# Engineering an antibody Fv against a HicB family antitoxin

The target is a HicB family antitoxin from an Enterobacterales toxin-antitoxin system, possibly a single domain of it.

Target sequence: MAKKPLKLSPVTPRPLEVTTTDHQTGETKPIQIRINPLLHREIKIAATEQGKTITAFLLECYQFWSRMNK

Starting Fv: VH: QVQLVQSGAEVKKPGSSVKVSCKASGYISGARPINWVRQAPGQGLEWIGQIFPLFDIINYNAKFQGRVTITVDKSTTTAYMELSSLRSEDTAVYFCAGAIIIRGGAVMDYWGQGTTVTVSS VL: DIQMTQSPSSLSASVGDRVTITCKASQDISKYLAWYQQKPGKAPKFLIYYADNLGWGVPDRFSGSGSGTDFTLTISSLQPEDFATYFCQQIDSGPLTFGQGTKLEIK

Predicted starting complex, target first:
């Protein structure tokens, strides 16, 4: 999916999806992963407990990893 | 409310190892990095390393390279820090601390009560 | 490794005083700086994150400022319970490092 504001899915739930924003154009691209169901649930719970979307949570985790690996 | 409870004080001989436990009470299934920090008597704080159990990310302070191992038992929500080849200068209070990631930086917002490790002959 | 240097190393002040503690990083850490309070025999307590954001439940007499290499912690009106040692910590990159601490004694 190119840039896509979230709309109701017409048929089936999508796999876990994270989008990123290009600050220069405002364009977004999806990154999709398939993971075991227990990890999927754990990520959703973790994001919810911190009051974050899954996207926000995962991007912060990536930045955490990036900082510790500079 | 999250609480971190650490194992009790230990007296060790030089050359031995110590393994300190840090049990999370409340719901914290691995969504938070767990850090280990020590404080020698009358001294400041020194970061030892961290584990982010959700993604199996482990980072060590190179100062402790080869002597420290940080692990988590997810079934008991308990983190462990094992320091080997102990010396007298390893005498300190050892803290575990849970972090929250804000803008990619990990802030240690919950601390265990500390575990005193004394290394003497 | 990023060195964090605090000043002063210790100070004495009276209840009601305005107190300022500084922290300098050996390189640019943007706003990736936290402050902690530690009372004798206790674990550190989180005060400030991202240089100038108050931690939850922290009294509003505490404030932080700074970006880059120079940071300050301010207590606007010192209370008896503020007797403690204060540490800054850089959270920009590993190894995570703390300042040496500033011991605040109440006269």
């Amino acid at each position: 999916m190119a840039k896509k504001p979230l709309k109701l899915s017409p048929v089936t739930p999508r796999p876990l999806e994270v989008t990123t924003t290009d600050h220069q154009t405002g364009e977004t691209k999806p990154i999709q992963i398939r993971i075991n169901p227990l990890l999927h649930r754990e990520i959703k719970i973790a994001a919810t407990e911190q009051g974050k979307t899954i996207t926000a949570f995962l991007l912060e985790c990536y930045q955490f990893w990036s900082r510790m690996n500079k | 409310q999250v609480q971190l409870v650490q194992s009790g004080a230990e007296v060790k001989k030089p050359g031995s190892s110590v393994k300190v436990s840090c049990k999370a009470s409340g719901y914290i299934s691995g969504a938070r990095p767990i850090n280990w920090v020590r404080q020698a008597p009358g001294q400041g704080l020194e970061w030892i390393g961290q584990i982010f159990p959700l993604f199996d990310i482990i980072n060590y302070n190179a100062k402790f390279q080869g002597r420290v191992t940080i692990t988590v038992d997810k079934s008991t929500t308990t983190a462990y820090m094992e320091l080997s080849s102990l010396r007298s200068e390893d005498t300190a209070v050892y803290f575990c601390a849970g972090a929250i990631i804000i803008r990619g930086g990990a802030v240690m917002d919950y601390w265990g009560q500390g575990t005193t490790v004394t290394v003497s002959s | 490794d990023i060195q964090m240097t605090q000043s002063p190393s210790s100070l004495s002040a009276s209840v009601g005083d305005r107190v300022t503690i500084t922290c300098k990083a050996s390189q640019d850490i943007s706003k990736y700086l936290a402050w902690y309070q530690q009372k004798p025999g206790k674990a550190p307590k989180f005060l400030i994150y991202y240089a100038d954001n108050l931690g939850w439940g922290v009294p509003d007499r505490f404030s932080g400022s700074g970006s880059g290499t120079d940071f300050t912690l301010t207590i606007s009106s010192l209370q008896p319970e503020d007797f403690a040692t204060y540490f800054c910590q850089q959270i920009d990159s590993g190894p995570l490092t703390f300042g040496q601490g500033t011991k605040l004694e109440i006269k």

Numbering runs sequentially along each chain. Antibody residues carry the prefix VH or VL, and unprefixed residues belong to the target. All structures and binding outcomes here come from computation rather than measurement.

The site is largely helical. In the starting design, CDR-H2 covers a hydrophobic surface formed by Ile43, Phe57, Cys61, Phe64, Trp65 and Met68, and all three VH loops meet at Phe64. Alongside, VL Tyr32 hydrogen-bonds to Arg67, and VL Asp92 forms salt bridges with Arg67 and Lys70. Each mutant is built from and compared with the best design so far, called the working design.

## Mutant 1

VH Ile101Asp + VL Tyr32Leu makes predicted binding much weaker. In the working design, VH Ile101 rests against Glu60 and Phe64, and VL Tyr32 engages Arg67. The mutant cannot be placed reliably on the target, so its contacts are unknown. Aspartate would plausibly be repelled by Glu60, and a leucine side chain cannot hydrogen-bond to Arg67. Both changes are discarded.

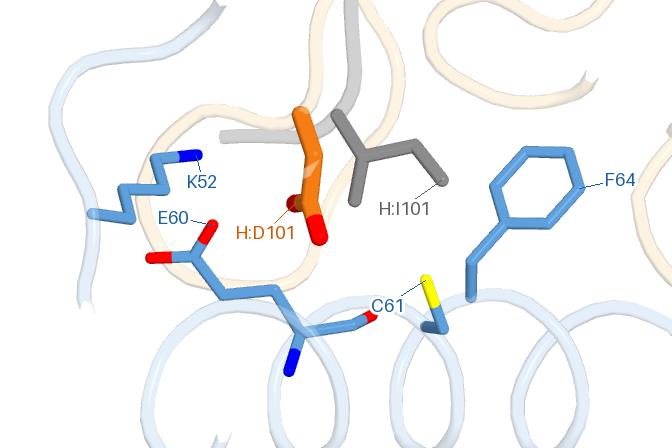
VH Ile101Asp, with the old side chain in gray, the new one in orange, and target Lys52, Glu60, Cys61 and Phe64 in blue. These views use one predicted model apiece and draw its polar contacts as dashes; some don't hold up in repeat predictions, and the text doesn't count them.

## Mutant 2

With VH Asn59Trp + VH Ile100Thr, predicted binding is improved. The asparagine touches only Met68, whereas the tryptophan spans Phe64, Trp65 and Met68 and hydrogen-bonds to Asn69. An indole suits such a spot, offering both a broad nonpolar face and a hydrogen-bond donor. VH position 100 makes no stable contact either way, so tryptophan is the likelier contributor. Both changes enter the working design.

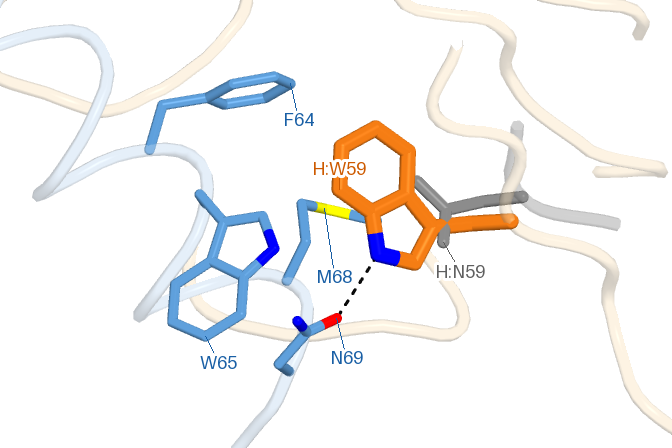
VH Asn59Trp beside target Phe64, Trp65, Met68 and Asn69.

## Mutant 3

VH Phe55Ile + VH Gly104Glu sharply reduces predicted binding. The phenylalanine lies against Cys61, but isoleucine only grazes Trp65. The glutamate loses glycine's light contacts with Glu60, Gln63, Phe64 and Arg67. The backbone hydrogen bond from VH Arg103 to Glu60 also disappears, as does the salt bridge from VL Asp92 to Arg67. The missing ring, an acid near Glu60, or both could be responsible. Neither change is kept.

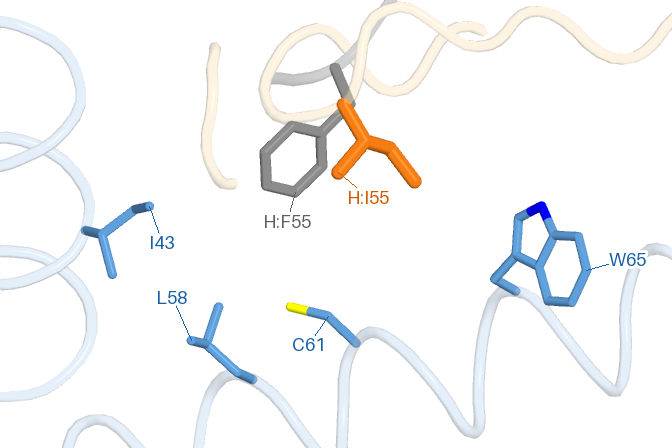
VH Phe55Ile with target Ile43, Leu58, Cys61 and Trp65.

## Mutant 4

For VL Tyr32Lys + VL Tyr50Thr, predicted binding is much weaker. The lysine still touches Arg67, but it replaces a hydrogen bond with two neighboring positive charges. Since VL position 50 has no lasting contact before or after, repulsion is the simplest explanation. The working design stands.

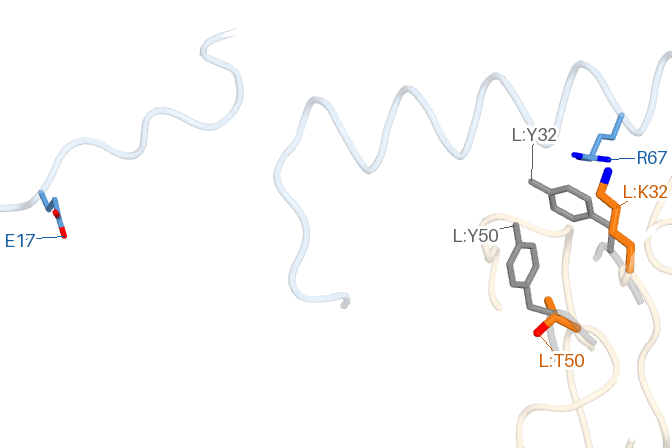
VL Tyr32Lys + VL Tyr50Thr with target Glu17 and Arg67.

## Mutant 5

VH Pro33Phe + VH Leu54Tyr greatly reduces predicted binding and is set aside. VH position 33 keeps its contact with Phe64. The leucine, however, nestles among Leu39, Glu42, Ile43 and Phe57, while tyrosine reaches only Leu39. VH Phe52 and VH Phe55 both lose Cys61, and the former also loses Phe64. Despite new contacts elsewhere, the larger rings appear to pry CDR-H2 off the surface.

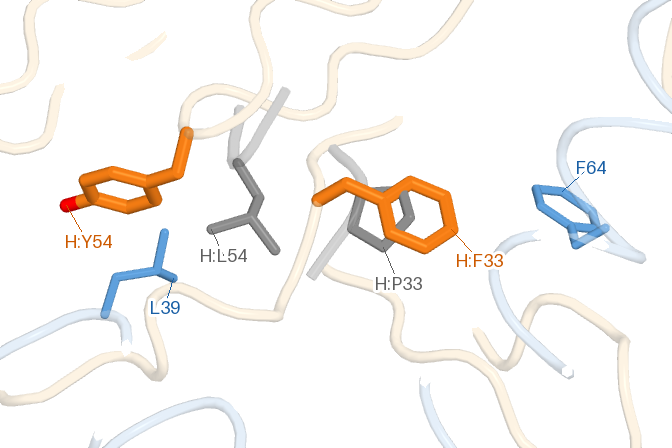
VH Pro33Phe + VH Leu54Tyr near target Leu39 and Phe64, with the old binder superimposed on the new pose.

## Mutant 6

VH Gly30Ser + VH Gly105Ala gives stronger predicted binding. The local contacts hardly explain why: serine trades glycine's backbone hydrogen bond to Glu42 for a faint touch, and alanine only begins to brush Phe64 and Arg67. Elsewhere, VH Tyr27 gains packing and a hydrogen bond with Glu49, and the VH Gly104 backbone bonds to Glu60. Replacing flexible glycines may steady the loops. Both changes are carried forward.

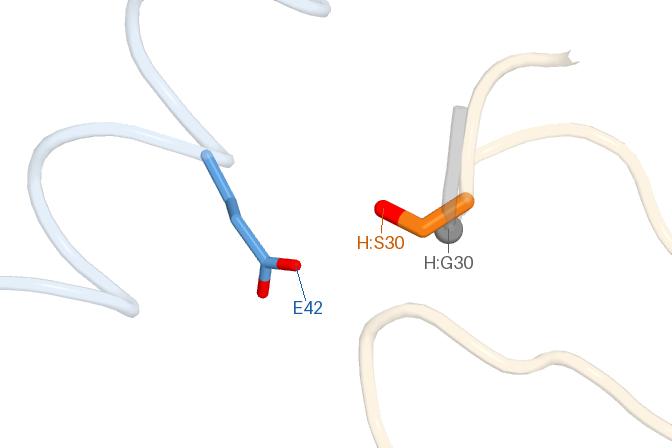
VH Gly30Ser beside target Glu42.

## Mutant 7

With VH Trp59Asn + VL Asp92Glu, predicted binding is reduced. Returning to asparagine gives up Phe64, Trp65 and Asn69, leaving only Met68, while glutamate preserves both salt bridges to Arg67 and Lys70. The loss therefore probably reflects the missing indole. The working design is retained.

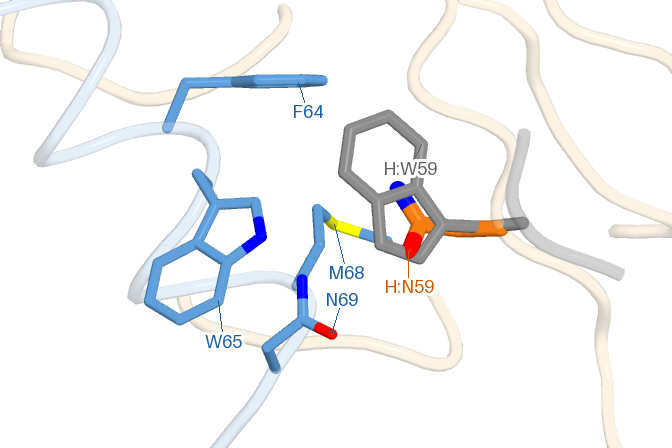
VH Trp59Asn with target Phe64, Trp65, Met68 and Asn69.

## Mutant 8

VH Ser29Val + VL Leu96Val leaves predicted binding far weaker. VL position 96 still meets Met68, but VH position 29 loses its slight contacts with Ala46 and Glu49. The Fv shifts, forming some new contacts while separating VH Tyr27 from Glu49 and VH Ala31 from Phe57. Either valine could cause the movement, and neither is adopted.

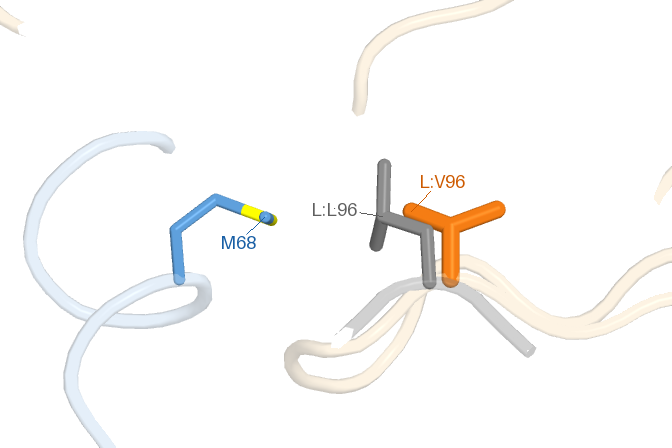
VL Leu96Val next to target Met68.

## Mutant 9

VH Phe52Tyr + VH Phe55Leu weakens predicted binding. The tyrosine keeps Phe64 but loses Cys61, and the leucine holds neither Ile43 nor Cys61. VH Ile57 also parts from Trp65. The nonpolar patch around Cys61 seems better covered by two phenyl rings than by a more polar ring and a shorter side chain. Both phenylalanines stay.

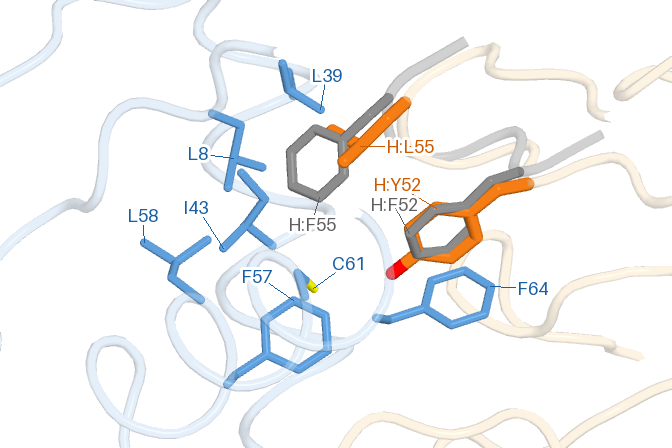
VH Phe52Tyr + VH Phe55Leu among target residues including Ile43, Phe57, Cys61 and Phe64.

## Mutant 10

After VH Ser29Trp + VH Pro33Trp, predicted binding is greatly reduced. VH Trp29 loses serine's faint contacts and finds no stable partner, while VH Trp33 touches Phe64 just as proline does. As in mutant 8, VH Tyr27 loses Glu49 and VH Ala31 loses Phe57, suggesting that CDR-H1 is displaced. The mutant is dropped.

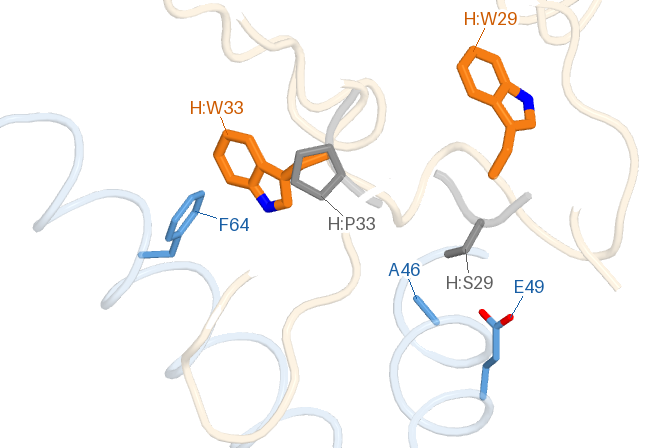
VH Ser29Trp + VH Pro33Trp with target Ala46, Glu49 and Phe64.

## Mutant 11

VH Ser30Thr + VH Ile57Leu leaves predicted binding essentially unchanged. Both changes are conservative: threonine skims Glu42 as serine does, and leucine takes over the contact with Trp65. A salt bridge from VH Lys74 to Glu42 vanishes at no evident cost. With nothing gained, the working design remains as it is.

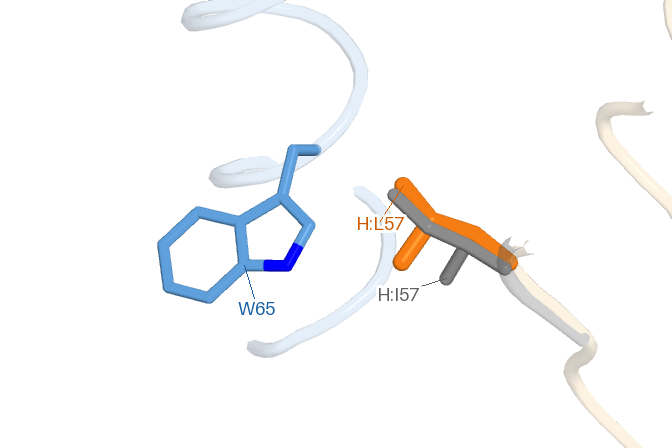
VH Ile57Leu against target Trp65.

## Mutant 12

With VH Ser30Gly + VH Phe52Tyr, predicted binding is much weaker. This time tyrosine retains both Cys61 and Phe64, although VH Phe55 loses Ile43. Glycine gives up the light contact with Glu42, and VH Tyr27 releases Glu49, undoing a gain of mutant 6. This fits a looser CDR-H1, but the tyrosine may share the blame. Both changes are rejected.

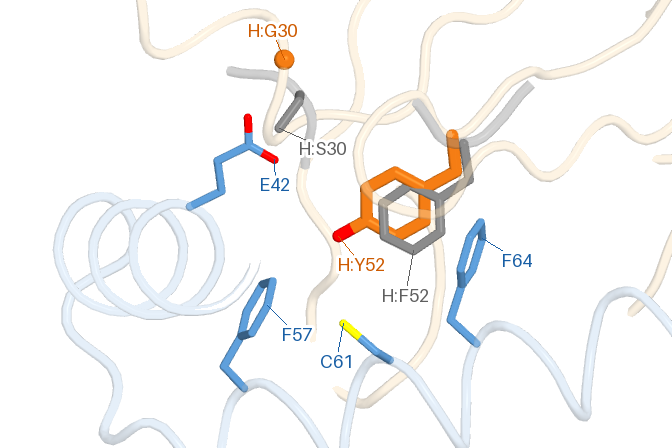
VH Ser30Gly + VH Phe52Tyr with target Glu42, Phe57, Cys61 and Phe64.

## Mutant 13

For VH Ser30Pro + VL Asp92Glu, predicted binding is about the same. Proline, like serine, only grazes Glu42. Glutamate keeps both salt bridges and adds packing against Lys70, while VH Ile57 loses Trp65 and VH Lys74 loses Glu42. The apparent tolerance of glutamate supports blaming the lost tryptophan in mutant 7. Neither change is carried forward.

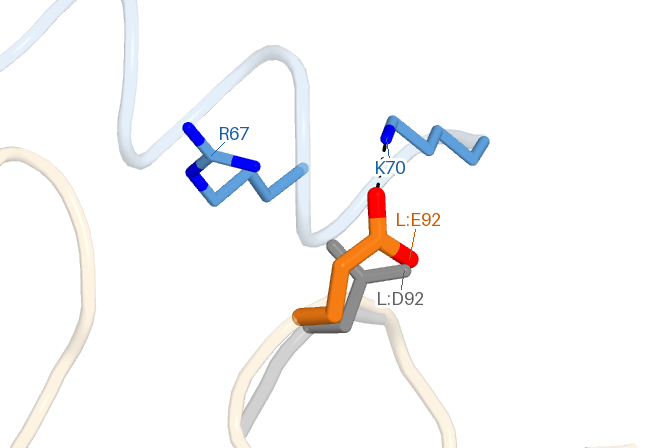
VL Asp92Glu with target Arg67 and Lys70.

## Mutant 14

VH Arg32Asp + VH Leu54Ile improves predicted binding. The arginine has no stable partner, whereas aspartate forms a salt bridge with Lys3 in the target's lysine-rich N-terminal segment. Isoleucine gives up Leu39 but retains Glu42, Ile43 and Phe57. Better charge matching is a plausible cause, although the pose also shifts and the two effects cannot be separated. Both changes join the working design.

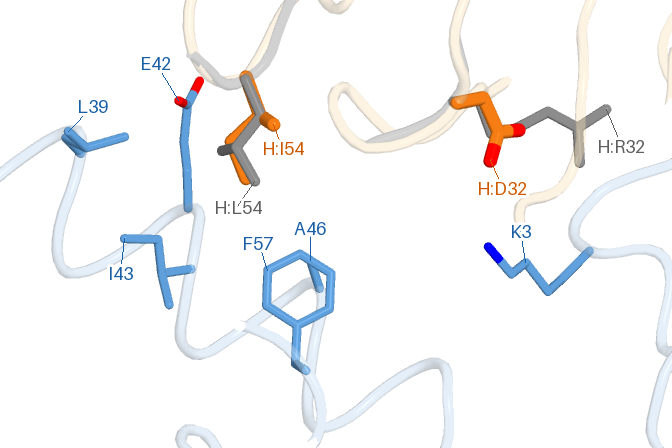
VH Arg32Asp + VH Leu54Ile near target Lys3, Leu39, Glu42, Ile43 and Phe57, with the old binder superimposed on the new pose.

## Mutant 15

VH Ile101Tyr + VH Ala106Val makes predicted binding far weaker. Both positions still touch Phe64, but tyrosine loses isoleucine's contact with Glu60, the Fv moves, and VH Ile57 leaves Trp65. There may be too little room beside Phe64 for the added bulk. The changes are discarded.

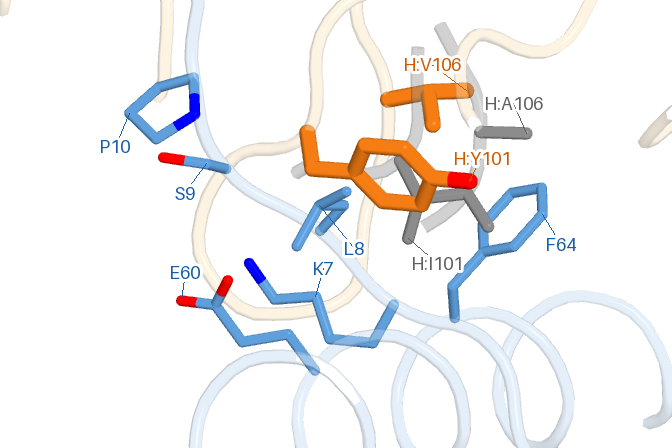
VH Ile101Tyr + VH Ala106Val with target Lys7 to Pro10, Glu60 and Phe64.

## The final design

Mutant 14 is the best overall, with predicted binding much stronger than at the start and a confidently modelled interface. Its changes all lie in VH: Gly30Ser + Arg32Asp + Leu54Ile + Asn59Trp + Ile100Thr + Gly105Ala.

Final Fv: VH: QVQLVQSGAEVKKPGSSVKVSCKASGYISSADPINWVRQAPGQGLEWIGQIFPIFDIIWYNAKFQGRVTITVDKSTTTAYMELSSLRSEDTAVYFCAGATIIRGAAVMDYWGQGTTVTVSS VL: DIQMTQSPSSLSASVGDRVTITCKASQDISKYLAWYQQKPGKAPKFLIYYADNLGWGVPDRFSGSGSGTDFTLTISSLQPEDFATYFCQQIDSGPLTFGQGTKLEIK

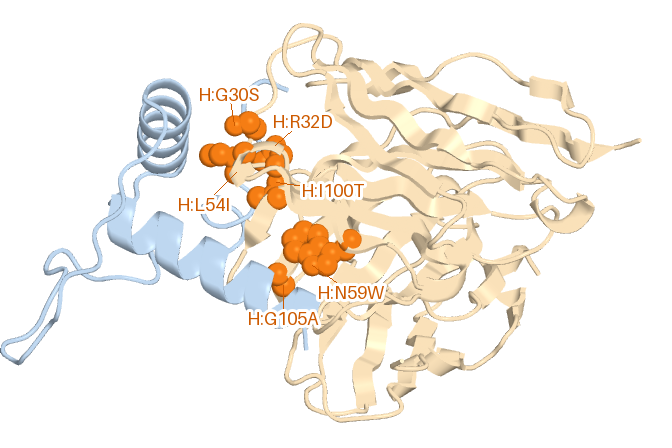
The final complex, with the target in pale blue, the binder in pale orange, and side chains that differ from the start as orange spheres.

## What this target wants from a binder

The predictions favor close-fitting hydrophobic cover of the helical surface. This means phenylalanines at VH 52 and 55 around Cys61, an aliphatic side chain at VH 54 against Ile43 and Phe57, and tryptophan at VH 59 across Phe64, Trp65 and Met68. VH Pro33, VH Ile101 and VH Ala106 help enclose Phe64.

At the rim, they favor complementary polar groups: VH Tyr27 for Glu49, VH Asp32 for Lys3, VL Tyr32 for Arg67, and either acid at VL 92 for Arg67 and Lys70. Serine, threonine and proline all appear acceptable at VH 30.

Because the changes come in pairs, individual preferences remain inferences. With that caution, the predictions argue against placing like charges beside Glu60 or Arg67, enlarging VH 29 or the compact residues around Phe64, restoring glycine at VH 30, and removing the aromatic rings at VH 55 and 59.